Side-chain replacements in a minibinder against a pentapeptide repeat protein

A phenylalanine in a loop marked the binding site on this target, a pentapeptide repeat protein from Dyadobacter. A helix of the 70-residue starting minibinder rested against it, while a binder strand paired with the target's backbone nearby. All structures and binding outcomes described here came from prediction, and none was measured.

Target sequence: MNMYQYPDDESYHNECFSDIRDVKSDFSKRQFFNCVFRHCRFERSNFSSCNFINCQFTRCELYRVDVQHTGFRNAIFDECAIVGVEFSKCNASLLSFAFSRCVLDYSSFAGTRIATTRFDKCTLRNVDFAGVDLTGSSFENCDLSAARFENTILDEADFESAFNFTIDPRLNRIKNTSFSRQNITGLLDRFEIKIREPQSYCEQILDTLMLPCF

Starting binder sequence: MKKRYRVLFFDKDGEVLDQTISTSLKFIQSMVRIRSNDPSLTDEEIKLSEKPSIGKINGKEYTRYRVEEI

Computed backbone of the complex, before any changes:
């Protein structure tokens, strides 16, 4: 008698997956070790209780996929769209990754501990970072428009080349956090103040002399 | 160089609804079971061949799949 069992014990090692176009399939409880996903599109696919260990995603699209209890260890996302994904529901003890050239818009990391995470050339529009430990993380050339920072630990994080952020220093920890002169006003957006460019020396001279402008 | 496998799913008009390429034949066979909602299909039944099958992808019915080595 042959006994056949696949779904709960599926484990994949050193495999490559390409050109998948999925909507709502149940991939739950699968283990992926050292796997590569290339040019795959997953829309609301069920990855709950999966583990992605040392996996790479390149040119993939993950739209509102289910990651409840999912683990990511040393996962790399490169040139991916990862939209509306709730990383806040992942396995909290197994959550480490890096993102490069990704669109992460509307995703949530709320309440997670992802210290030393690298975001490089990403768009992070409307991403929820409330209550996150981002100690020592970096946001190199990242667009953080409407990203939410509330009760967030940003100690030692690097925002030097990030832009469009609003980070209220009264609600967030920013000890030794790096900013540039150009983007530091992102710490002031919640203060009802006016920020003006001072008149340059040349402009002051022209105004003082009251020269006609043609 | 690792062998690569492809599964194609076709609608009633012969148009490709989806494809999956993988080095894992086990994953390819799992995709067929998922798409047909038939966990009783054996690996032997889902061998390197073209077979009639009924299932859904993106709300559209497929009526045939083909598993091939590439």
């Amino acid at each position: 008698m042959n006994m056949y069992q696949y779904p709960d014990d599926e484990s994949y090692h050193n495999e490559c997956f390409s050109d998948i176009r999925d909507v709502k399939s149940d991939f739950s409880k699968r283990q992926f070790f050292n796997c590569v996903f290339r040019h795959c599109r997953f829309e609301r696919s069920n990855f709950s209780s999966c583990n992605f260990i040392n996996c790479q995603f390149t040119r993939c699209e993950l739209y509102r996929v289910d990651v409840q209890h999912t683990g990511f260890r040393n996962a790399i996302f490169d040139e991916c769209a990862i939209v509306g994904v709730e990383f806040s529901k992942c396995n909290a003890s197994l959550l480490s990754f890096a993102f490069s050239r990704c669109v992460l818009d509307y995703s949530s990391f709320a309440g997670t501990r992802i210290a030393t995470t690298r975001f490089d050339k990403c768009t992070l529009r409307n991403v929820d970072f409330a209550g996150v430990d981002l100690t020592g993380s970096s946001f190199e050339n990242c667009d953080l428009s409407a990203a939410r920072f509330e009760n967030t630990i940003l100690d030692e994080a690097d925002f030097e080349s990030a832009f469009n952020f609003t980070i209220d220093p009264r609600l967030n920890r920013i000890k030794n956090t790096s900013f540039s002169r150009q983007n530091i006003t992102g710490l002031l957006d919640r203060f009802e103040i006016k920020i003006r460019e001072p008149q340059s020396y040349c402009e002051q001279i022209l105004d003082t002399l009251m020269l006609p402008c043609f | 160089m690792k062998k690569r496998y492809r599964v194609l799913f076709f609608d009633k008009d012969g148009e490709v609804l989806d494809q999956t390429i993988s080095t894992s034949l086990k994953f390819i066979q799992s995709m067929v079971r998922i798409r047909s909602n038939d966990p009783s299909l054996t690996d032997e039944e889902i061998k390197l061949s073209e077979k009639p099958s009924i299932g859904k992808i993106n709300g559209k019915e497929y009526t045939r799949y083909r598993v091939e080595e590439i």

Each mutant was compared with the baseline, meaning the best design so far.

With p.Lys26Leu included, the binder was predicted to underperform the baseline by far. Lys26, in the binder's first helix, had hydrogen-bonded to the backbone of target Ser11 and leaned on Tyr12. The mutant could not be placed reliably on the target. Leucine's side chain cannot make that bond, though this hardly explained so large a loss.

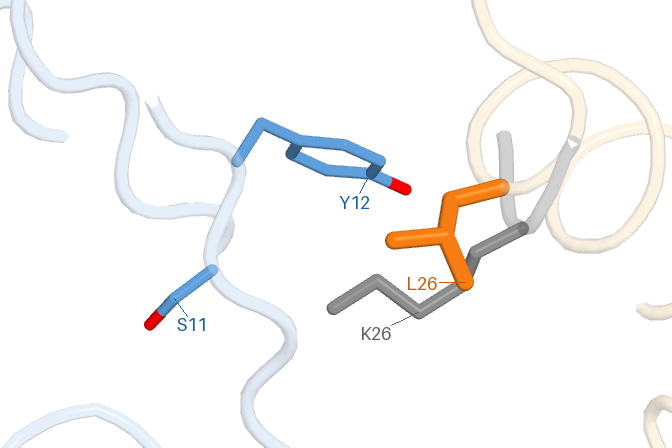
The p.Lys26Leu replacement, with the old side chain gray, the new one orange, and target Ser11 and Tyr12 blue. Here and below, any dashes link polar atoms that lie close in one sampled model; some don't hold up in repeat predictions, and the text doesn't count them.

The complex bearing p.Arg35His was predicted to be much looser than the baseline complex. Arg35, on the same helix, had formed a salt bridge with target Asp22, and no convincing binding arrangement remained. The shorter, stiffer histidine may have been unable to reach its polar partners.

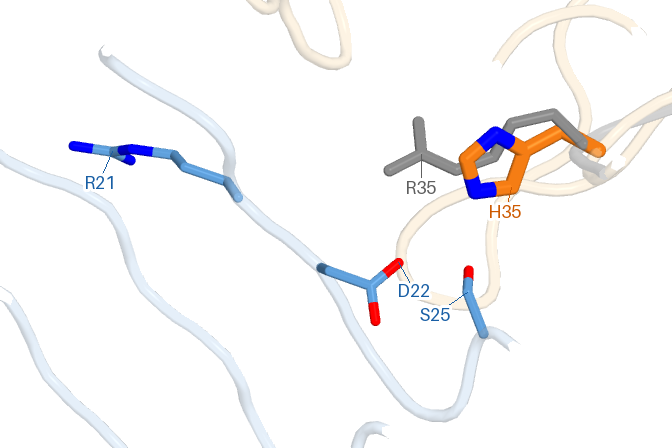
The p.Arg35His mutant laid onto the baseline pose, with target Arg21, Asp22 and Ser25.

For p.Thr23Asn with p.Arg35Asn, the computed verdict was a greatly impaired binder. Thr23, in a binder loop, had hydrogen-bonded to target Glu15 and the backbone of Cys16, while Arg35 had engaged Asp22. The mutant's position became uncertain, and the two effects could not be separated.

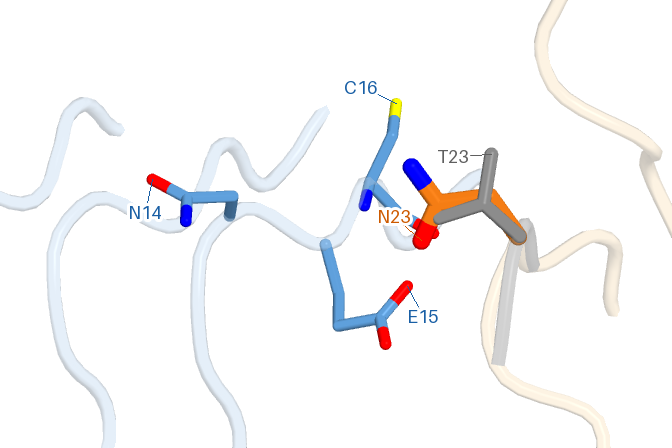
The p.Thr23Asn replacement laid onto the baseline pose, with target Asn14, Glu15 and Cys16.

Carrying p.Ile21Ala, the binder was expected to track the baseline closely. This position in the binder's second strand kept its backbone hydrogen bond with target Ser18, and alanine also nestled against that serine. Strand pairing uses main-chain atoms, which probably explained the tolerance. The starting design remained the baseline.

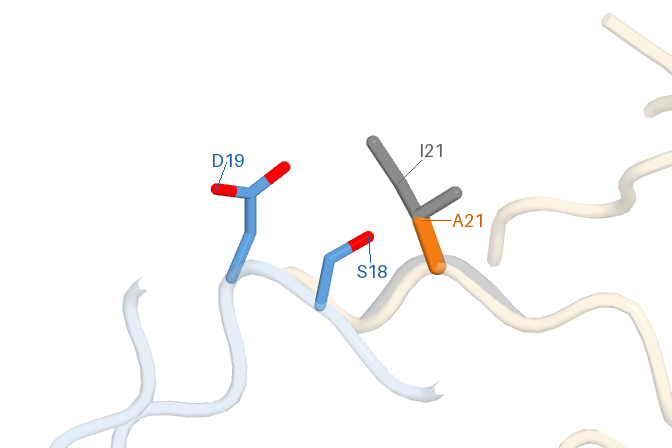
The p.Ile21Ala replacement beside target Ser18 and Asp19.

The complex bearing p.Asp18Ser and p.Arg66Lys was modelled as tighter. Binder Asp18, in the second strand, had lain against target Arg21 and bonded to its backbone, whereas serine only grazed it. Position 66, in the fifth strand, had no lasting target contact before or after. The contacts did not explain the gain. Both replacements entered the baseline.

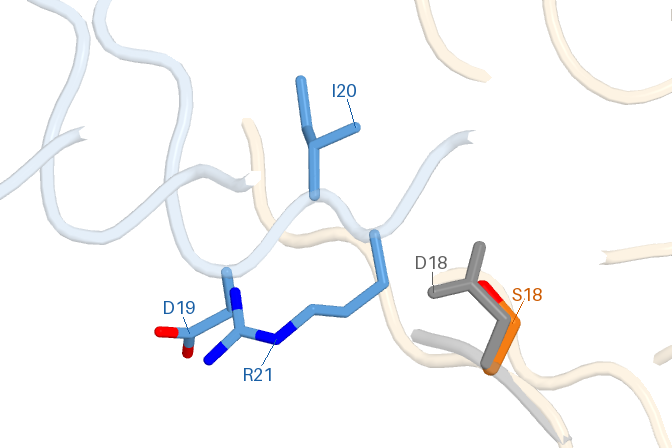
The p.Asp18Ser replacement near target Asp19, Ile20 and Arg21.

For p.Lys2Glu, the prediction was an impaired binder. Lys2, in a binder loop, had made a salt bridge with target Glu15 and a hydrogen bond to the backbone of Asn14. Glutamate kept neither, plausibly because it shares the charge of Glu15 and lacks a side-chain donor. Lysine stayed.

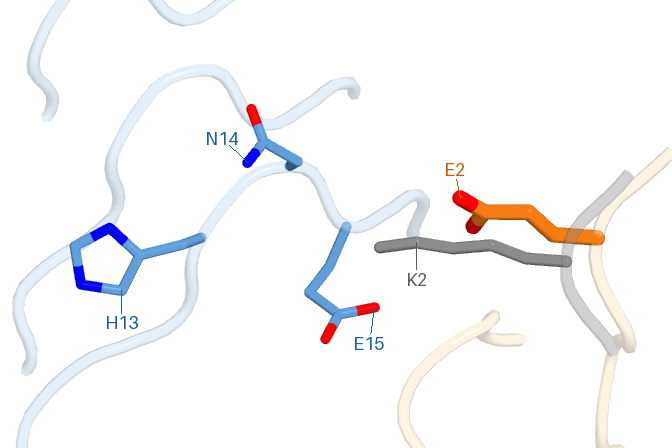
The p.Lys2Glu replacement with target His13, Asn14 and Glu15.

With p.Met31Phe and p.Asn58Asp included, the binder was predicted to outbind the baseline. In the binder helix, Met31 had touched target Phe27, and the new ring reached Ile20 as well, perhaps covering this hydrophobic patch more fully. Binder loop residue 58 lost its contact with target Val23 and brought a negative charge near Glu43, ordinarily an unfavorable pairing. Neither replacement was tested alone, and both were carried forward.

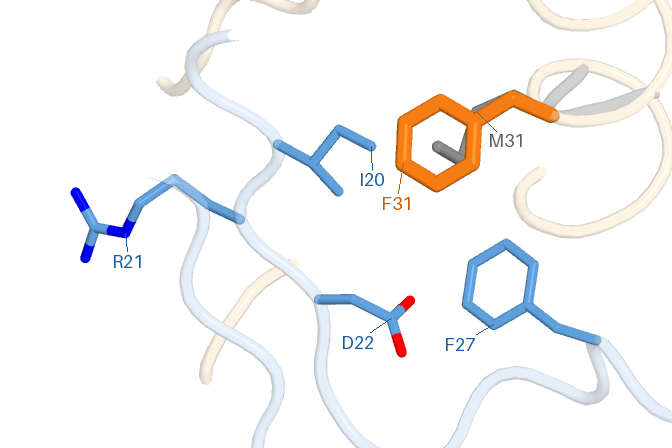
The p.Met31Phe replacement among target Ile20, Arg21, Asp22 and Phe27.

The complex bearing p.Ile21Arg and p.Phe27Ile was computed to be far looser. The binder's own Phe27, in the helix, had sat among target Tyr12, Phe17, Ile20 and Phe27, while binder Ile21 paired with target Ser18. No dependable pose emerged. Isoleucine may have filled that largely aromatic cluster poorly, although the new arginine could also have contributed.

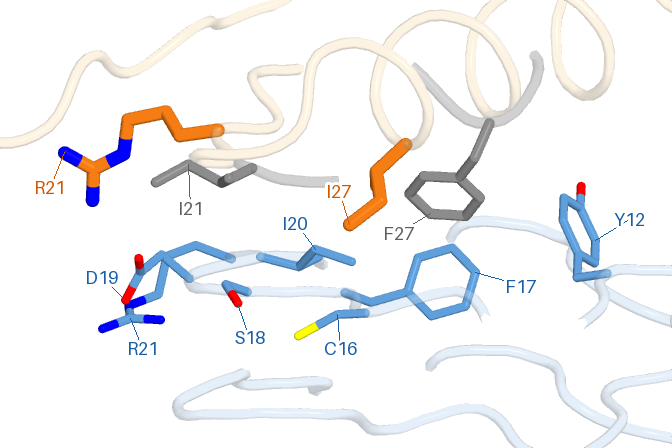
The p.Phe27Ile and p.Ile21Arg replacements with target Tyr12 and the stretch from Cys16 to Arg21.

For p.Thr20Ala, the computed verdict was an improved binder, and it became the baseline. Alanine, like threonine, rested on target Ile20 from the second strand. Beside it, binder Ser18 and Gln19 gained hydrogen bonds to the backbone of target Arg21, and Gln19 shifted its bond with target Asp19 to that residue's backbone. Meanwhile binder Phe31 left target Ile20, and binder Arg35 lost a bond to the Arg21 backbone. The smaller side chain may have let the strands settle together better.

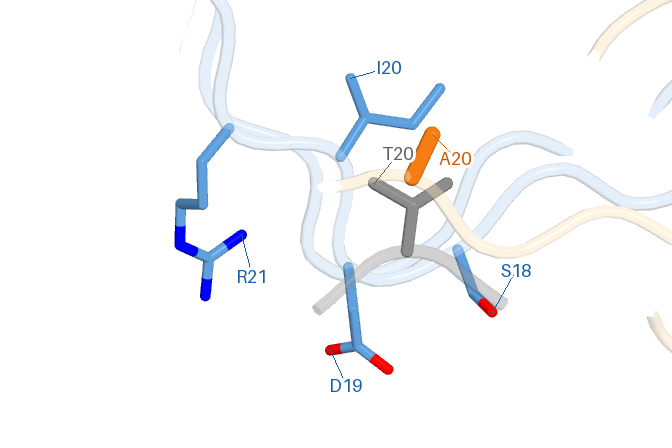
The p.Thr20Ala replacement alongside target Ser18, Asp19, Ile20 and Arg21.

Given p.Phe27Ile and p.Arg35Tyr together, the binder was expected to fall far below the baseline. Binder Phe27 had occupied the aromatic cluster, and Arg35 had by now added hydrogen bonds with target Ser25 and the Val23 backbone to its salt bridge. The mutant had no well-defined placement. Both mutants containing isoleucine at 27 fared badly, which cast suspicion on it without isolating it.

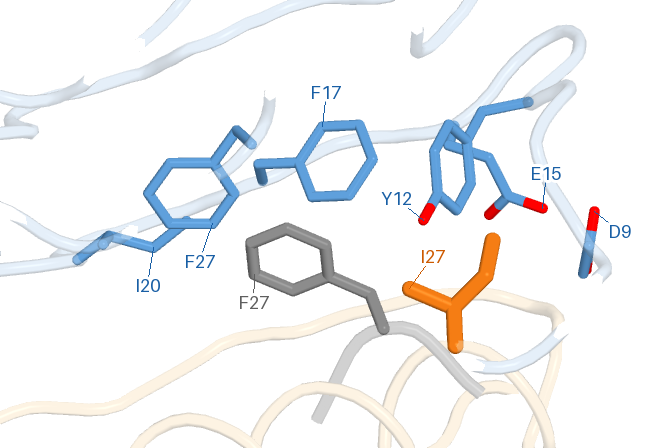
The p.Phe27Ile replacement with target residues including Tyr12, Phe17, Ile20 and Phe27.

The complex bearing p.Gln19Lys and p.Ser40Ala was predicted to be looser. Lysine kept the binder strand's backbone pairing with target Arg21 but lost glutamine's hydrogen bond to the Asp19 backbone, merely lying against that residue. Alanine, at a binder loop position previously without steady contact, just brushed target Tyr4. The missing bond was a plausible but unproven cause, and neither replacement was kept.

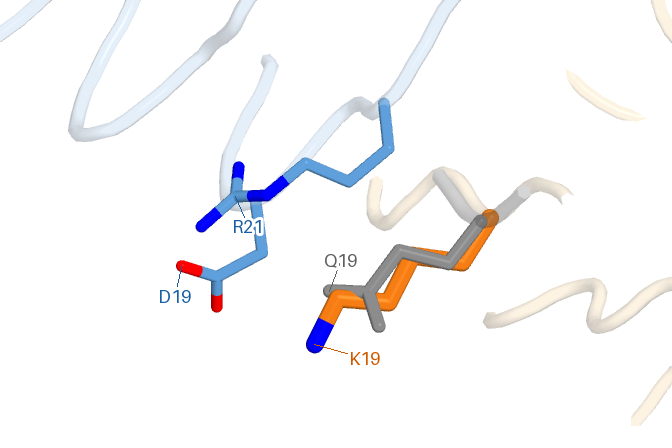
The p.Gln19Lys replacement beside target Asp19 and Arg21.

For p.Arg35Gln with p.Asn37Lys, the prediction was an equivalent binder. Glutamine gave up the salt bridge and the bond to target Val23, yet hydrogen-bonded to Asp22 and Ser25. Binder loop residue 37 had no persistent target contact in either form. A long, flexible polar side chain therefore seemed sufficient at 35, although the added lysine might have offset the lost charge. The baseline was unchanged.

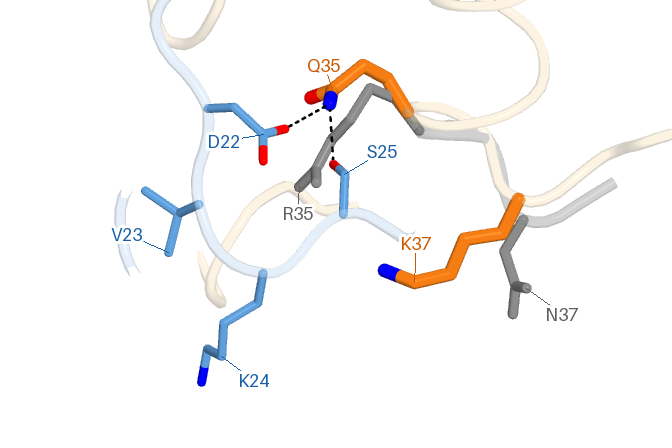
The p.Arg35Gln and p.Asn37Lys replacements with target Asp22, Val23, Lys24 and Ser25.

With p.Gln19Tyr and p.Asp58Gln included, the binder was predicted to underperform the baseline. Tyrosine leaned on target Asp19 but lost the hydrogen bonds to the Asp19 and Arg21 backbones. In the baseline, binder Asp58 had come to touch target Val23 and form a salt bridge with Arg44, and neutral glutamine retained only the Val23 contact. Either loss could have mattered, and the pair was dropped.

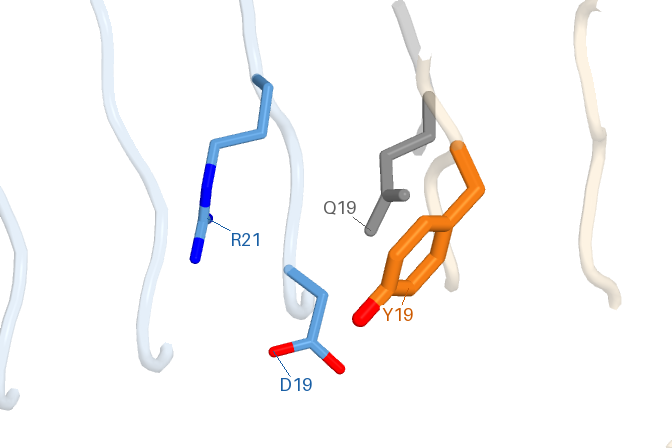
The p.Gln19Tyr replacement next to target Asp19 and Arg21.

The complex bearing p.Leu8Gln and p.Val67Ile was modelled as about as tight as the baseline complex. These positions, in the binder's first and fifth strands, did not steadily engage the target before or after, which probably accounted for the indifference. Neither replacement was adopted.

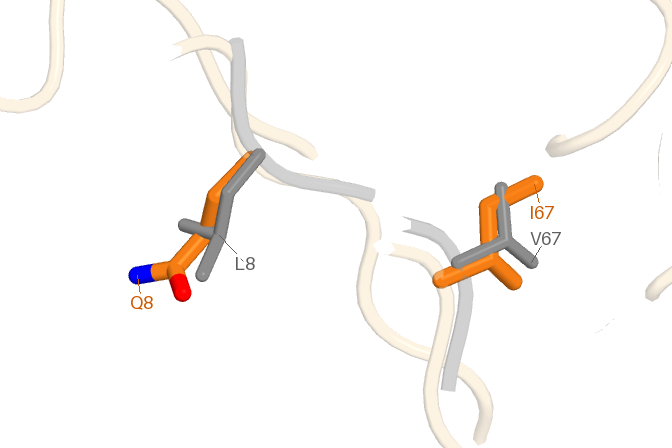
The p.Leu8Gln and p.Val67Ile replacements, with no target residue near enough to draw.

For p.Ala20Phe with p.Phe27Lys, the computed verdict was a severely impaired binder. Both binder positions had touched target Ile20, and no trustworthy pose survived. A bulky ring at 20 may have crowded the paired strands, while lysine at 27 would have put a charge into the hydrophobic cluster. Their separate contributions remained unknown.

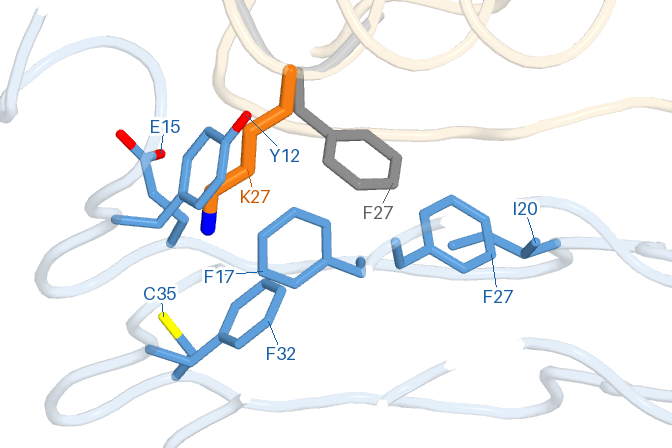
The p.Phe27Lys replacement laid onto the baseline pose, with target residues including Tyr12, Phe17, Ile20 and Phe27.

The best design overall carried p.Asp18Ser, p.Thr20Ala, p.Met31Phe, p.Asn58Asp and p.Arg66Lys. It was predicted to bind far better than the starting design, and its interface was modelled with confidence.

Final binder sequence: MKKRYRVLFFDKDGEVLSQAISTSLKFIQSFVRIRSNDPSLTDEEIKLSEKPSIGKIDGKEYTRYKVEEI

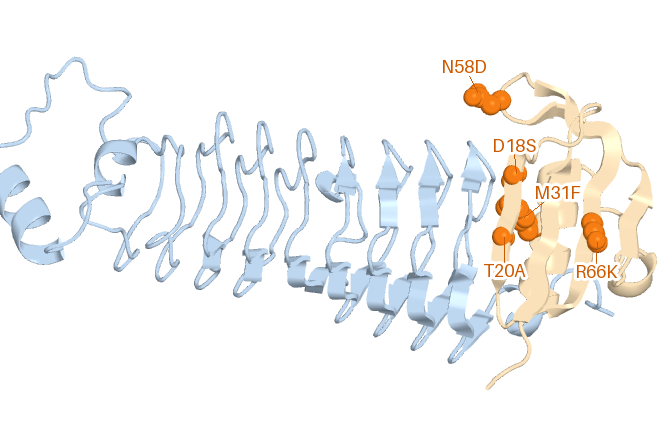
The whole final complex, with the target pale blue, the binder pale orange, and side chains that differ from the start as orange spheres.

Taken together, the predictions favored a binder whose residues 18 to 23 ran along the target's backbone from Cys16 to Arg21. Small alanine suited binder position 20, and position 21 tolerated alanine. Serine at 18, hydrogen-bonding glutamine at 19 and threonine at 23 were supported only by paired replacements. On the binder helix, the favored designs set phenylalanine at 27 into the target's aromatic cluster, with another at 31 against target Phe27, again on paired evidence. They also kept lysine at 26 and a long polar side chain at 35, arginine or possibly glutamine, reaching target Asp22 and Ser25. In the loops, they matched charges, with binder Lys2 facing target Glu15 and binder Asp58 facing target Arg44.

The predictions argued directly against glutamate at binder position 2, leucine at 26 and histidine at 35. Less certainly, they disfavored lysine or tyrosine at 19, a bulky ring at 20, asparagine or tyrosine at 35, and loss of the aromatic ring at 27.